A site that mixes aromatic and aliphatic side chains with charges of both signs poses a chemical problem: covering its nonpolar surface releases water favorably, but covering its polar groups is costly unless they find new partners. The site considered here has this mixed character and spreads over loops, strands and helices of a bacterial phosphoglycerate mutase. The binder is a helical miniprotein of 94 residues.

Target sequence: MKLIIVRHGETDWNQQDKVMGQLDSLLTPKGIEQAQAIANRLRRLSFTTLYSSDLGRAVQTANIIAEICGKNVIFDSELREWNMGIFQGFTFSEMDEKFPKERQDHKQMRYEYVIPAGESLRQCRDRGYRALNRIAERHLDETVVVVTHGFVLMNFSEMVFNLPPGNGWRFKLHHASFCCFEYVNGCWSLVVWNDTSHLETMDILTANLNS

Starting binder sequence: MKKLTLEEKQERYNEGLEVVLEGVQELHKAAYFAAFNGMPEEELEKKNKKIVKKYIDRLLEENPDLEEGAKKQFISILEHQEEQAKKVYEELRK

The two are predicted to dock like this:
């Protein structure tokens, strides 16, 4: 089966460099255009099913895709962004000022650190990978579209590329870019990473890594 | 040539993978615009061979300390992705 993964469109908090996690902000006008651009690209492809995170920014993106492509959306909370707990709603500079101990612990342990009121990046990776595997197993020989978030897609790519945890942020991931993976006999392989062709014709590229 | 630490070996691997992913992006971008502009398949195939050669040459020139096993793997990925880009082109033309 083939899995097309879309990072939601740009939001107001992406522009402000605020970490969203499982809090939310609205798509910007550019974020709406990005969602329309990926939707128009996906309309030209044969896919059977559209899944999405149930966070508002993903719902907005998925609903635009659903309307243009004539699909219904299946929502899955395991596709939610990394729950960054007490850090949510702040810039990295504000986190350093307000939570200096927790930020230092996070910088040292990053992958394994359970953020107060949140989860570790490992926990986020495990639930996202479990959800994507479940979707793949339910849709053998199909092409499926999933709308999700930056850390979920980054974690998944690290597993597929056989990278150590926390290395995937070296590779750009634009809002509403086209990523495609293939699942055969329980194994994932890369088909397309971060193709932005549909965005470049409209000058709407953004890649903020703050959720 | 040099004895590399595990961390240095991982960094060399990551640097090589960056070149490969840029090549994969260029191949699929070429397929997308070829389908959109109605380019004949034969013309895209010639363009893709040039792109693959370009990125293999960059991989080897920019990453002299990359392990031989990783070089072979990355070259194989670029060559495989040429075929995958052609499949994307064919699907977009439907």
């Amino acid at each position: 089966m083939k899995l097309i993964i879309v990072r939601h469109g740009e939001t107001d908090w992406n522009q402000q460099d605020k970490v969203m996690g499982q809090l939310d902000s609205l798509l910007t006008p550019k974020g709406i255009e990005q969602a329309q651009a990926i939707a128009n690209r996906l309309r030209r492809l044969s896919f059977t099913t559209l899944y999405s995170s149930d966070l508002g920014r993903a719902v907005q993106t998925a609903n635009i895709i659903a309307e243009i492509c004539g699909k219904n959306v299946i929502f899955d909370s395991e596709l939610r962004e990394w729950n960054m707990g007490i850090f949510q709603g702040f810039t990295f500079s504000e986190m350093d000022e307000k939570f200096p101990k927790e930020r230092q612990d996070h910088k040292q342990m990053r992958y394994e650190y359970v953020i107060p009121a949140g989860e570790s990046l490992r926990q986020c990776r495990d639930r996202g990978y479990r959800a994507l595997n479940r979707i793949a197993e339910r849709h053998l020989d199909e092409t499926v579209v999933v709308v999700t978030h930056g850390f979920v897609l980054m974690n998944f790519s690290e597993m597929v590329f056989n990278l150590p945890p926390g290395n995937g942020w070296r590779f750009k991931l634009h809002h509403a870019s086209f990523c495609c993976f293939e699942y055969v006999n329980g194994c994932w392989s890369l088909v397309v990473w971060n193709d932005t062709s549909h965005l470049e014709t409209m000058d709407i590229l953004t890649a903020n890594l703050n959720s | 040539m040099k004895k590399l630490t595990l961390e240095e070996k991982q960094e060399r691997y990551n640097e090589g993978l960056e070149v490969v992913l840029e090549g994969v992006q260029e191949l699929h971008k070429a397929a997308y615009f070829a389908a959109f502009n109605g380019m004949p398949e034969e013309e895209l195939e010639k363009k893709n061979k040039k792109i693959v050669k370009k990125y293999i040459d960059r991989l080897l020139e920019e990453n002299p300390d990359l392990e031989e096993g990783a070089k072979k793997q990355f070259i194989s990925i670029l060559e495989h992705q040429e075929e995958q880009a052609k499949k994307v082109y064919e699907e977009l033309r439907k």

All structures and binding outcomes below come from a computational model, and none is an experimental measurement. The variants form a ranked series in which each trial mutates the current lead, initially the starting design, and is compared with it. Mutations are always in the binder, and target residues are identified as such.

Trial 1 makes L21→W in helix 1 and is predicted to impair binding. Neither the starting design nor the variant can be placed on the target with confidence, so there are no dependable contacts to explain the difference. Tryptophan demands more room than leucine, but a steric cause is only a guess. L21 is retained.

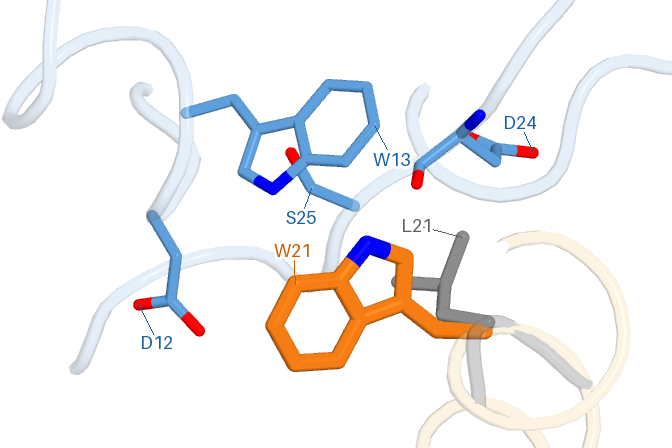
L21→W with the old binder superposed on the new pose, showing the old side chain in gray, the new one in orange and target D12, W13, D24 and S25 in blue. Throughout, dashed lines are the polar contacts of just the one model drawn; some don't hold up in repeat predictions, and the text doesn't count them.

Trial 2 introduces Q25→I, one turn further along helix 1, and this too is predicted to impair binding. The mutation exchanges a hydrogen-bonding amide for a branched hydrocarbon. The binder's placement is uncertain both before and after, so the result cannot be traced to a particular interaction. The starting design remains the current lead.

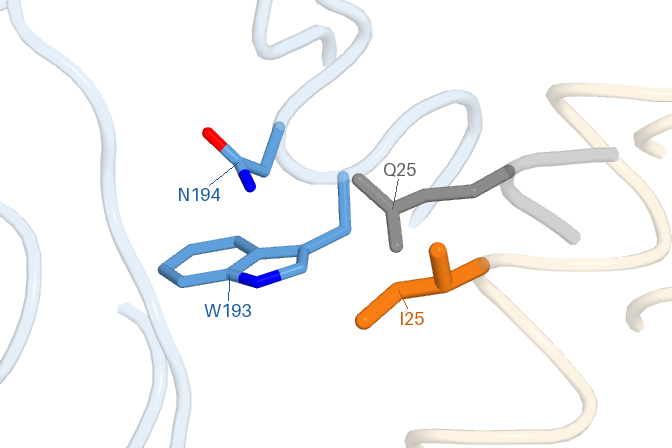
Q25→I, shown with target W193 and N194.

In trial 3, N14→T in helix 1 is predicted to improve binding greatly. Where the asparagine design has no reliable position on the target, the variant adopts a defined one, with T14 resting against target R170 and F171. Threonine is similar in size to asparagine but carries a methyl group and is less polar, which plausibly suits the phenylalanine ring and the aliphatic stretch of the arginine. This variant becomes the current lead.

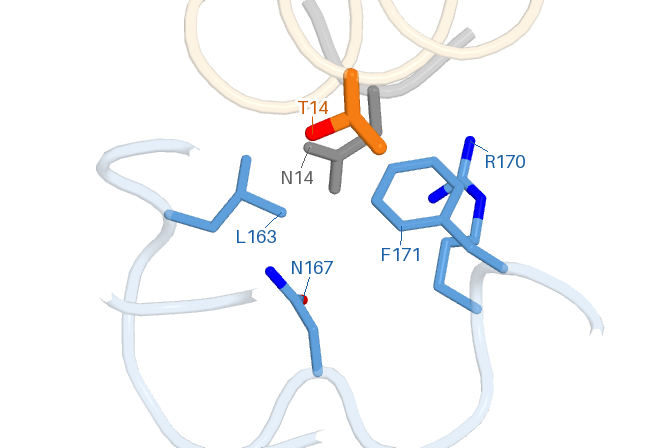
N14→T, shown with target L163, N167, R170 and F171.

Trial 4 places Q81→M in helix 3, and the model predicts that it severely impairs binding. In the current lead, Q81 hydrogen bonds to the backbone of target L190 and V191, both in a strand. With methionine, the complex is no longer confidently modelled. Methionine has a similar reach but lacks the amide, so the likely cost is leaving those backbone groups without a partner. Q81 stays.

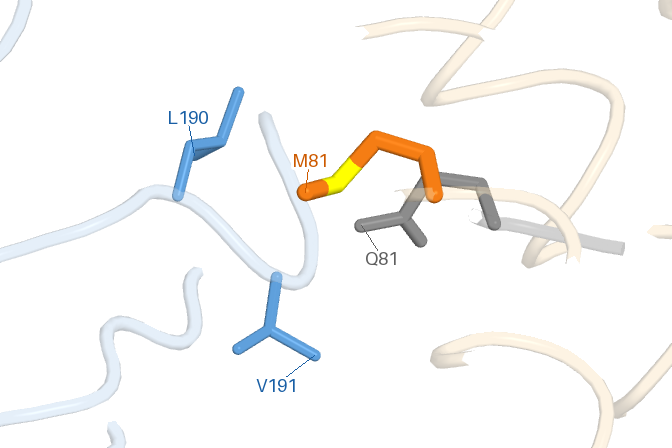
Q81→M, shown with target L190 and V191.

Trial 5 combines E18→Y and L21→I, both in helix 1, and is predicted to impair binding strongly. E18 forms a salt bridge with target R170 and lies against target F171, whereas Y18 keeps only the F171 contact. I21 meets the same aromatic cluster as L21, namely target F161, F171 and W193, and binder T14 gains a contact with target L163. The lost charge pair is the most evident explanation, although this trial cannot separate the two mutations. Neither is kept.

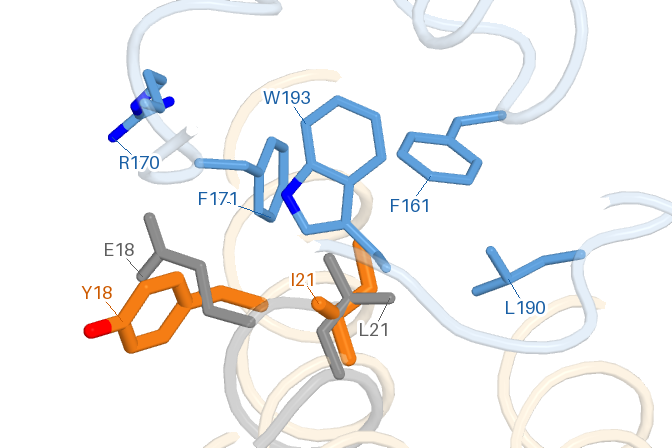
E18→Y and L21→I, shown with target F161, R170, F171, L190 and W193.

For trial 6, K29→R in helix 1 leaves predicted binding about the same. Lysine and arginine each form a salt bridge with target E200, which suggests that either cation serves here. A hydrogen bond also appears between binder Q84 and target K2, without evident benefit. The current lead keeps K29.

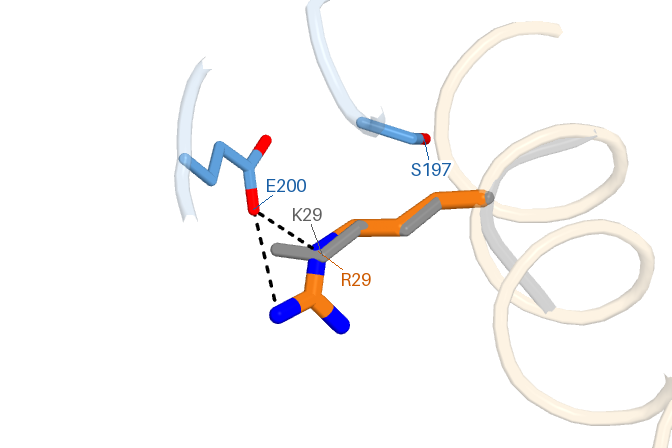
K29→R, shown with target S197 and E200.

Trial 7 makes E18→Y alone, which is predicted to impair binding greatly. The carboxylate that pairs with target R170 is gone, and the binder's position becomes uncertain. This mutation is therefore sufficient for a loss like that of trial 5, while the effect of L21→I remains unknown. An aromatic ring near target F171 appears to be a poor substitute for a negative charge beside the arginine, and E18 is retained.

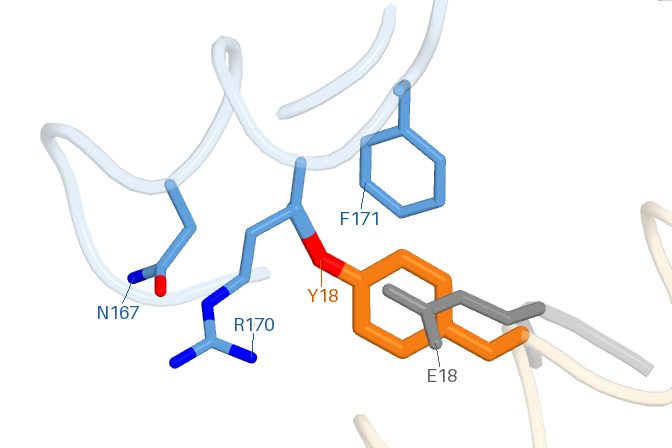
E18→Y, shown with target N167, R170 and F171.

In trial 8, V88→T in helix 3 is predicted to improve binding. Neither valine nor threonine makes a persistent contact with the target. Elsewhere, binder V24 loses its contact with target V192, and binder Q81 loses its hydrogen bond to the backbone of target L190. These contacts do not explain the gain. Replacing a methyl with a hydroxyl might alter how the helices sit together, but that is conjecture. The current lead now carries T14 and T88.

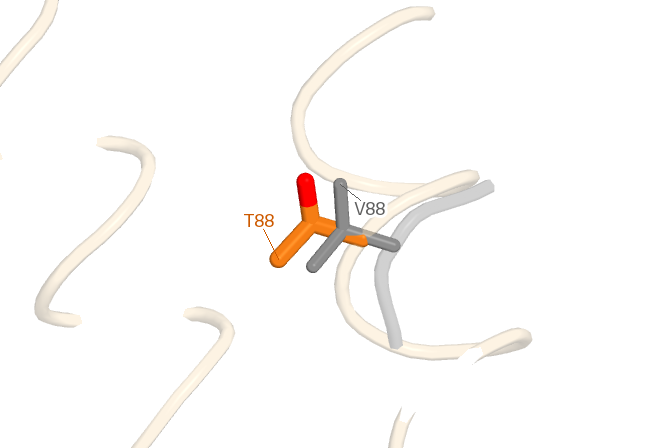
V88→T, with no target residue near enough to be drawn.

Trial 9 pairs Q25→L with Y32→E in helix 1, a combination predicted to impair binding severely. In the current lead, Q25 hydrogen bonds to the backbone of target W193, and the Y32 ring lies against target R41, S197 and H198. The variant has no trustworthy bound arrangement. A leucine side chain cannot make the hydrogen bond, and glutamate lacks the broad face of tyrosine, so either mutation could be responsible. Both are discarded.

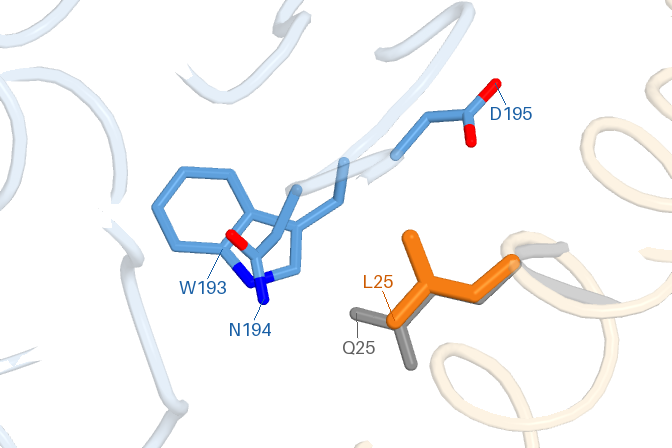
Q25→L, with the variant superposed on the earlier design's pose and target W193, N194 and D195 drawn.

Trial 10 joins E18→L in helix 1 with E91→M in helix 3 and is predicted to impair binding. L18 touches target R170 and F171 but cannot form the salt bridge. M91 settles against target L45, where E91 only grazes target K2, R44 and L45. Binder T14 also trades its contact with target F171 for one with L163. The result agrees with a need for negative charge at position 18, as inferred from the tyrosine variants, although E91→M may contribute. Both glutamates stay.

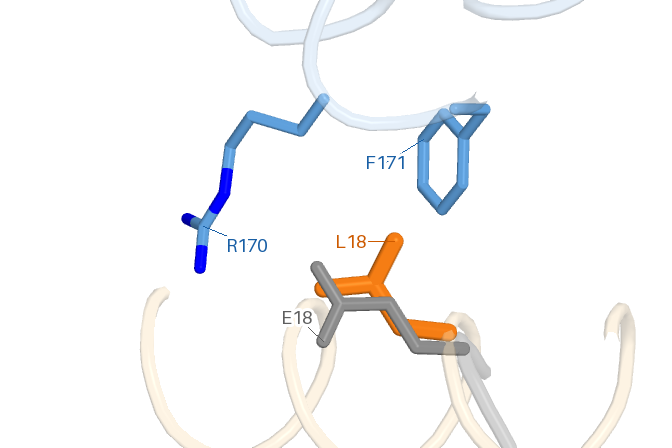
E18→L, shown with target R170 and F171.

Trial 11 combines K29→R in helix 1 with H80→W in helix 3 and is predicted to improve binding. R29 preserves the salt bridge with target E200 and also fits closely against that residue. H80 has no lasting target contact, while W80 lightly brushes target E182, L190 and V191. Contacts also appear along helix 1, between T14 and target L163, Q25 and target W193, and F36 and target R44, which suggests a snugger overall fit. The neutral result of K29→R in trial 6 hints at a role for the tryptophan, but that trial uses a different lead, so the gain is assigned to the pair. Both mutations enter the current lead.

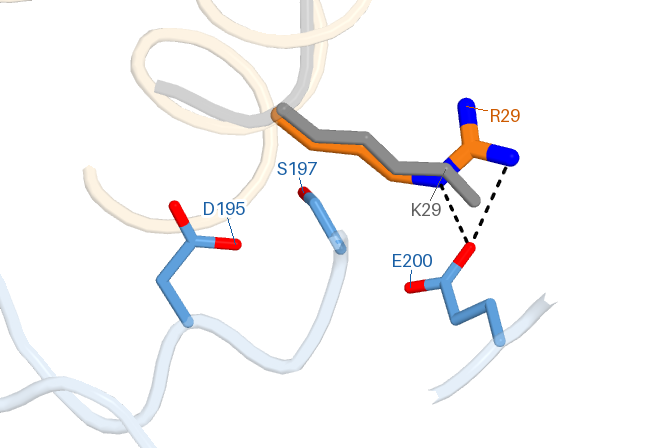
K29→R, shown with target D195, S197 and E200.

In trial 12, T14→D and F36→Y, both in helix 1, are together predicted to impair binding greatly. T14 contacts target L163, R170 and F171, but D14 retains only R170 and forms no salt bridge with it. F36 leans on target R44, whereas Y36 has no stable target partner. A carboxylate is probably costly to desolvate beside leucine and phenylalanine, which would also fit the poorer showing of the polar asparagine at position 14. The share due to F36→Y is unresolved, and neither mutation is carried forward.

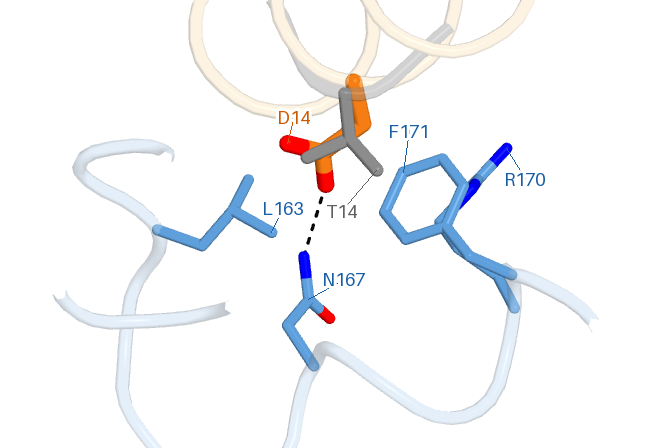
T14→D, shown with target L163, N167, R170 and F171.

Trial 13 makes F36→L in helix 1, with essentially no change in predicted binding. The smaller leucine only skims target R44, against which phenylalanine makes fuller contact. That interaction therefore seems to contribute little, and an aromatic ring does not appear to be required here. The current lead keeps F36.

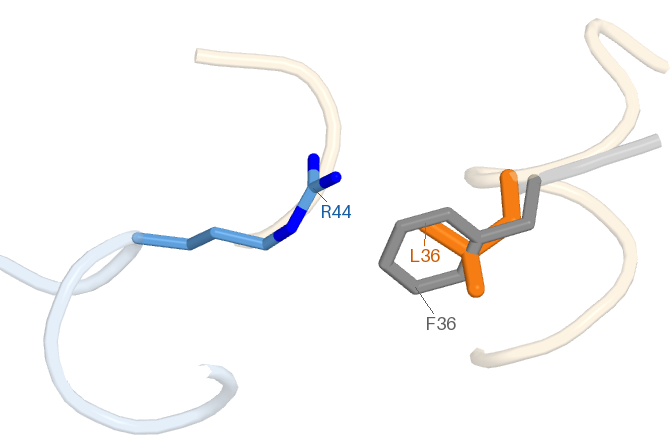
F36→L, shown with target R44.

Trial 14 introduces Y32→E by itself and is predicted to impair binding severely. Without the ring that spans target R41, S197 and H198, the model no longer settles on a placement for the binder. Glutamate might seem a natural partner for the arginine, but the result suggests that this patch needs a large, flat side chain more than a countercharge. Y32→E could thus account for the loss in trial 9, leaving the effect of Q25→L undetermined. Y32 is retained.

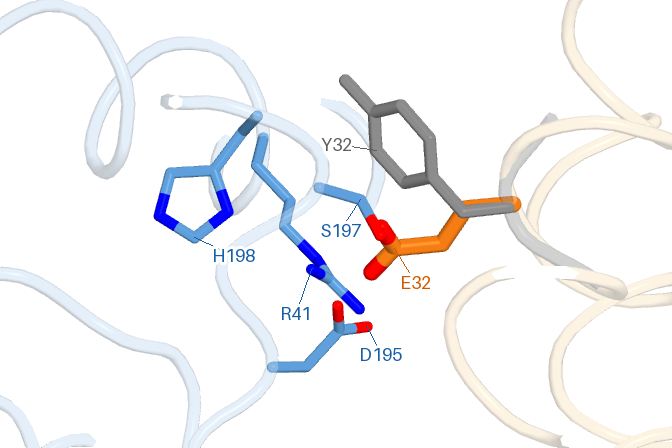
Y32→E, with the variant superposed on the earlier design's pose and target R41, D195, S197 and H198 drawn.

With R93→V near the end of helix 3, trial 15 leaves predicted binding about where it is. Both side chains make only glancing contact with target R44. Removing a positive charge near an arginine could in principle relieve repulsion, but the position appears too peripheral for this to matter. The mutation is not adopted.

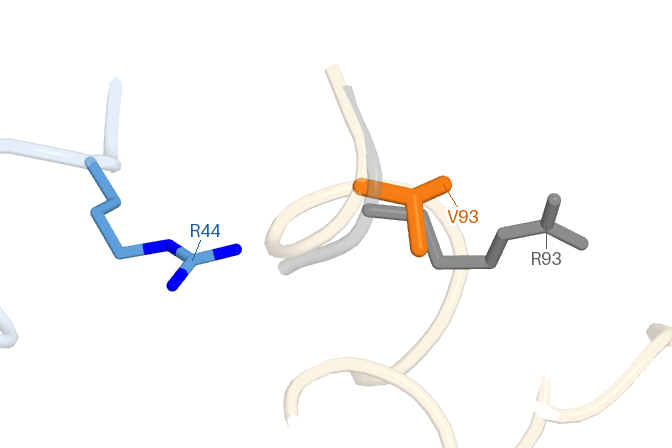
R93→V, shown with target R44.

Trial 16 places Q84→M in helix 3 and is predicted to have little effect on binding. Methionine rests against target V191 as glutamine does, and binder W80 gains closer contact with target L190. The same substitution is very damaging in the prediction for position 81. The likely distinction is that Q81 uses its amide for hydrogen bonding, whereas Q84 mainly supplies contact surface, which methionine can also provide. The current lead is unchanged.

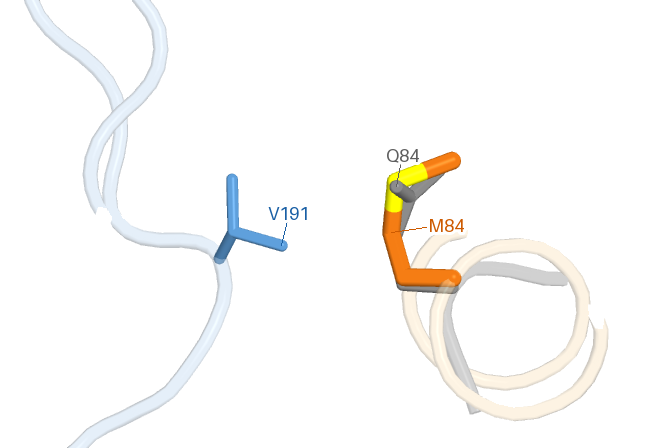
Q84→M, shown with target V191.

The best design of the series is the variant from trial 11, which carries N14→T, K29→R, H80→W and V88→T. It is predicted to bind far better than the starting design, and its interface is modelled with confidence.

Final binder sequence: MKKLTLEEKQERYTEGLEVVLEGVQELHRAAYFAAFNGMPEEELEKKNKKIVKKYIDRLLEENPDLEEGAKKQFISILEWQEEQAKKTYEELRK

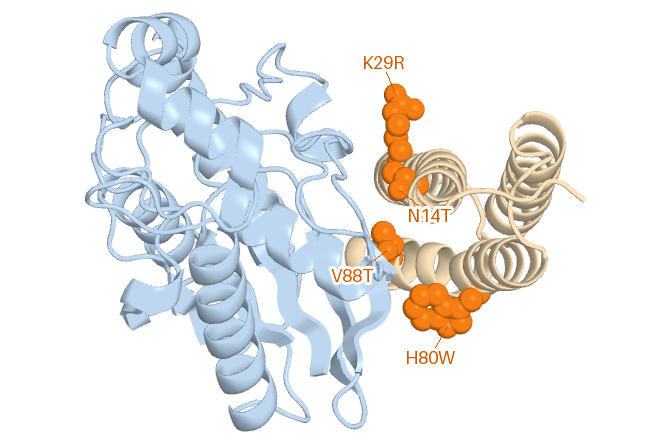
The whole final complex, with the target in pale blue, the binder in pale orange and the side chains that differ from the start as orange spheres.

The predictions favor a binder that lays helix 1 across the site with nonpolar side chains over the target's aromatic cluster and complementary charges around it. Binder L17 and L21 together cover target F161, L163, F171 and W193, while binder Y13 hydrogen bonds to the backbone of target F161. Position 14 favors the small, partly nonpolar threonine over asparagine, and probably over aspartate. Position 18 favors glutamate, which joins binder E11 in pairing with target R170. Further along the helix, position 29 accepts lysine or arginine opposite target E200, and position 32 favors the tyrosine ring against target R41, S197 and H198.

The predictions also favor polar side chains that satisfy the target's backbone. In the final model, binder H28 and Q81 hydrogen bond to the main chain of target V191, and binder Q25 to that of target N194, with the clearest mutational support for Q81. Helix 3 adds a salt bridge between binder E91 and target K2. T88 is favored for reasons the contacts do not reveal, as is W80 in combination with R29, while positions 36, 84 and 93 tolerate leucine, methionine and valine, respectively. The changes to avoid, according to the model, are removing the charge at 18, replacing the ring at 32 with an acid, making position 14 more polar, and exchanging the amide at 81 for a hydrophobic group. Tryptophan at 21 and isoleucine at 25 are also disfavored, though on the weaker evidence of uncertain structures.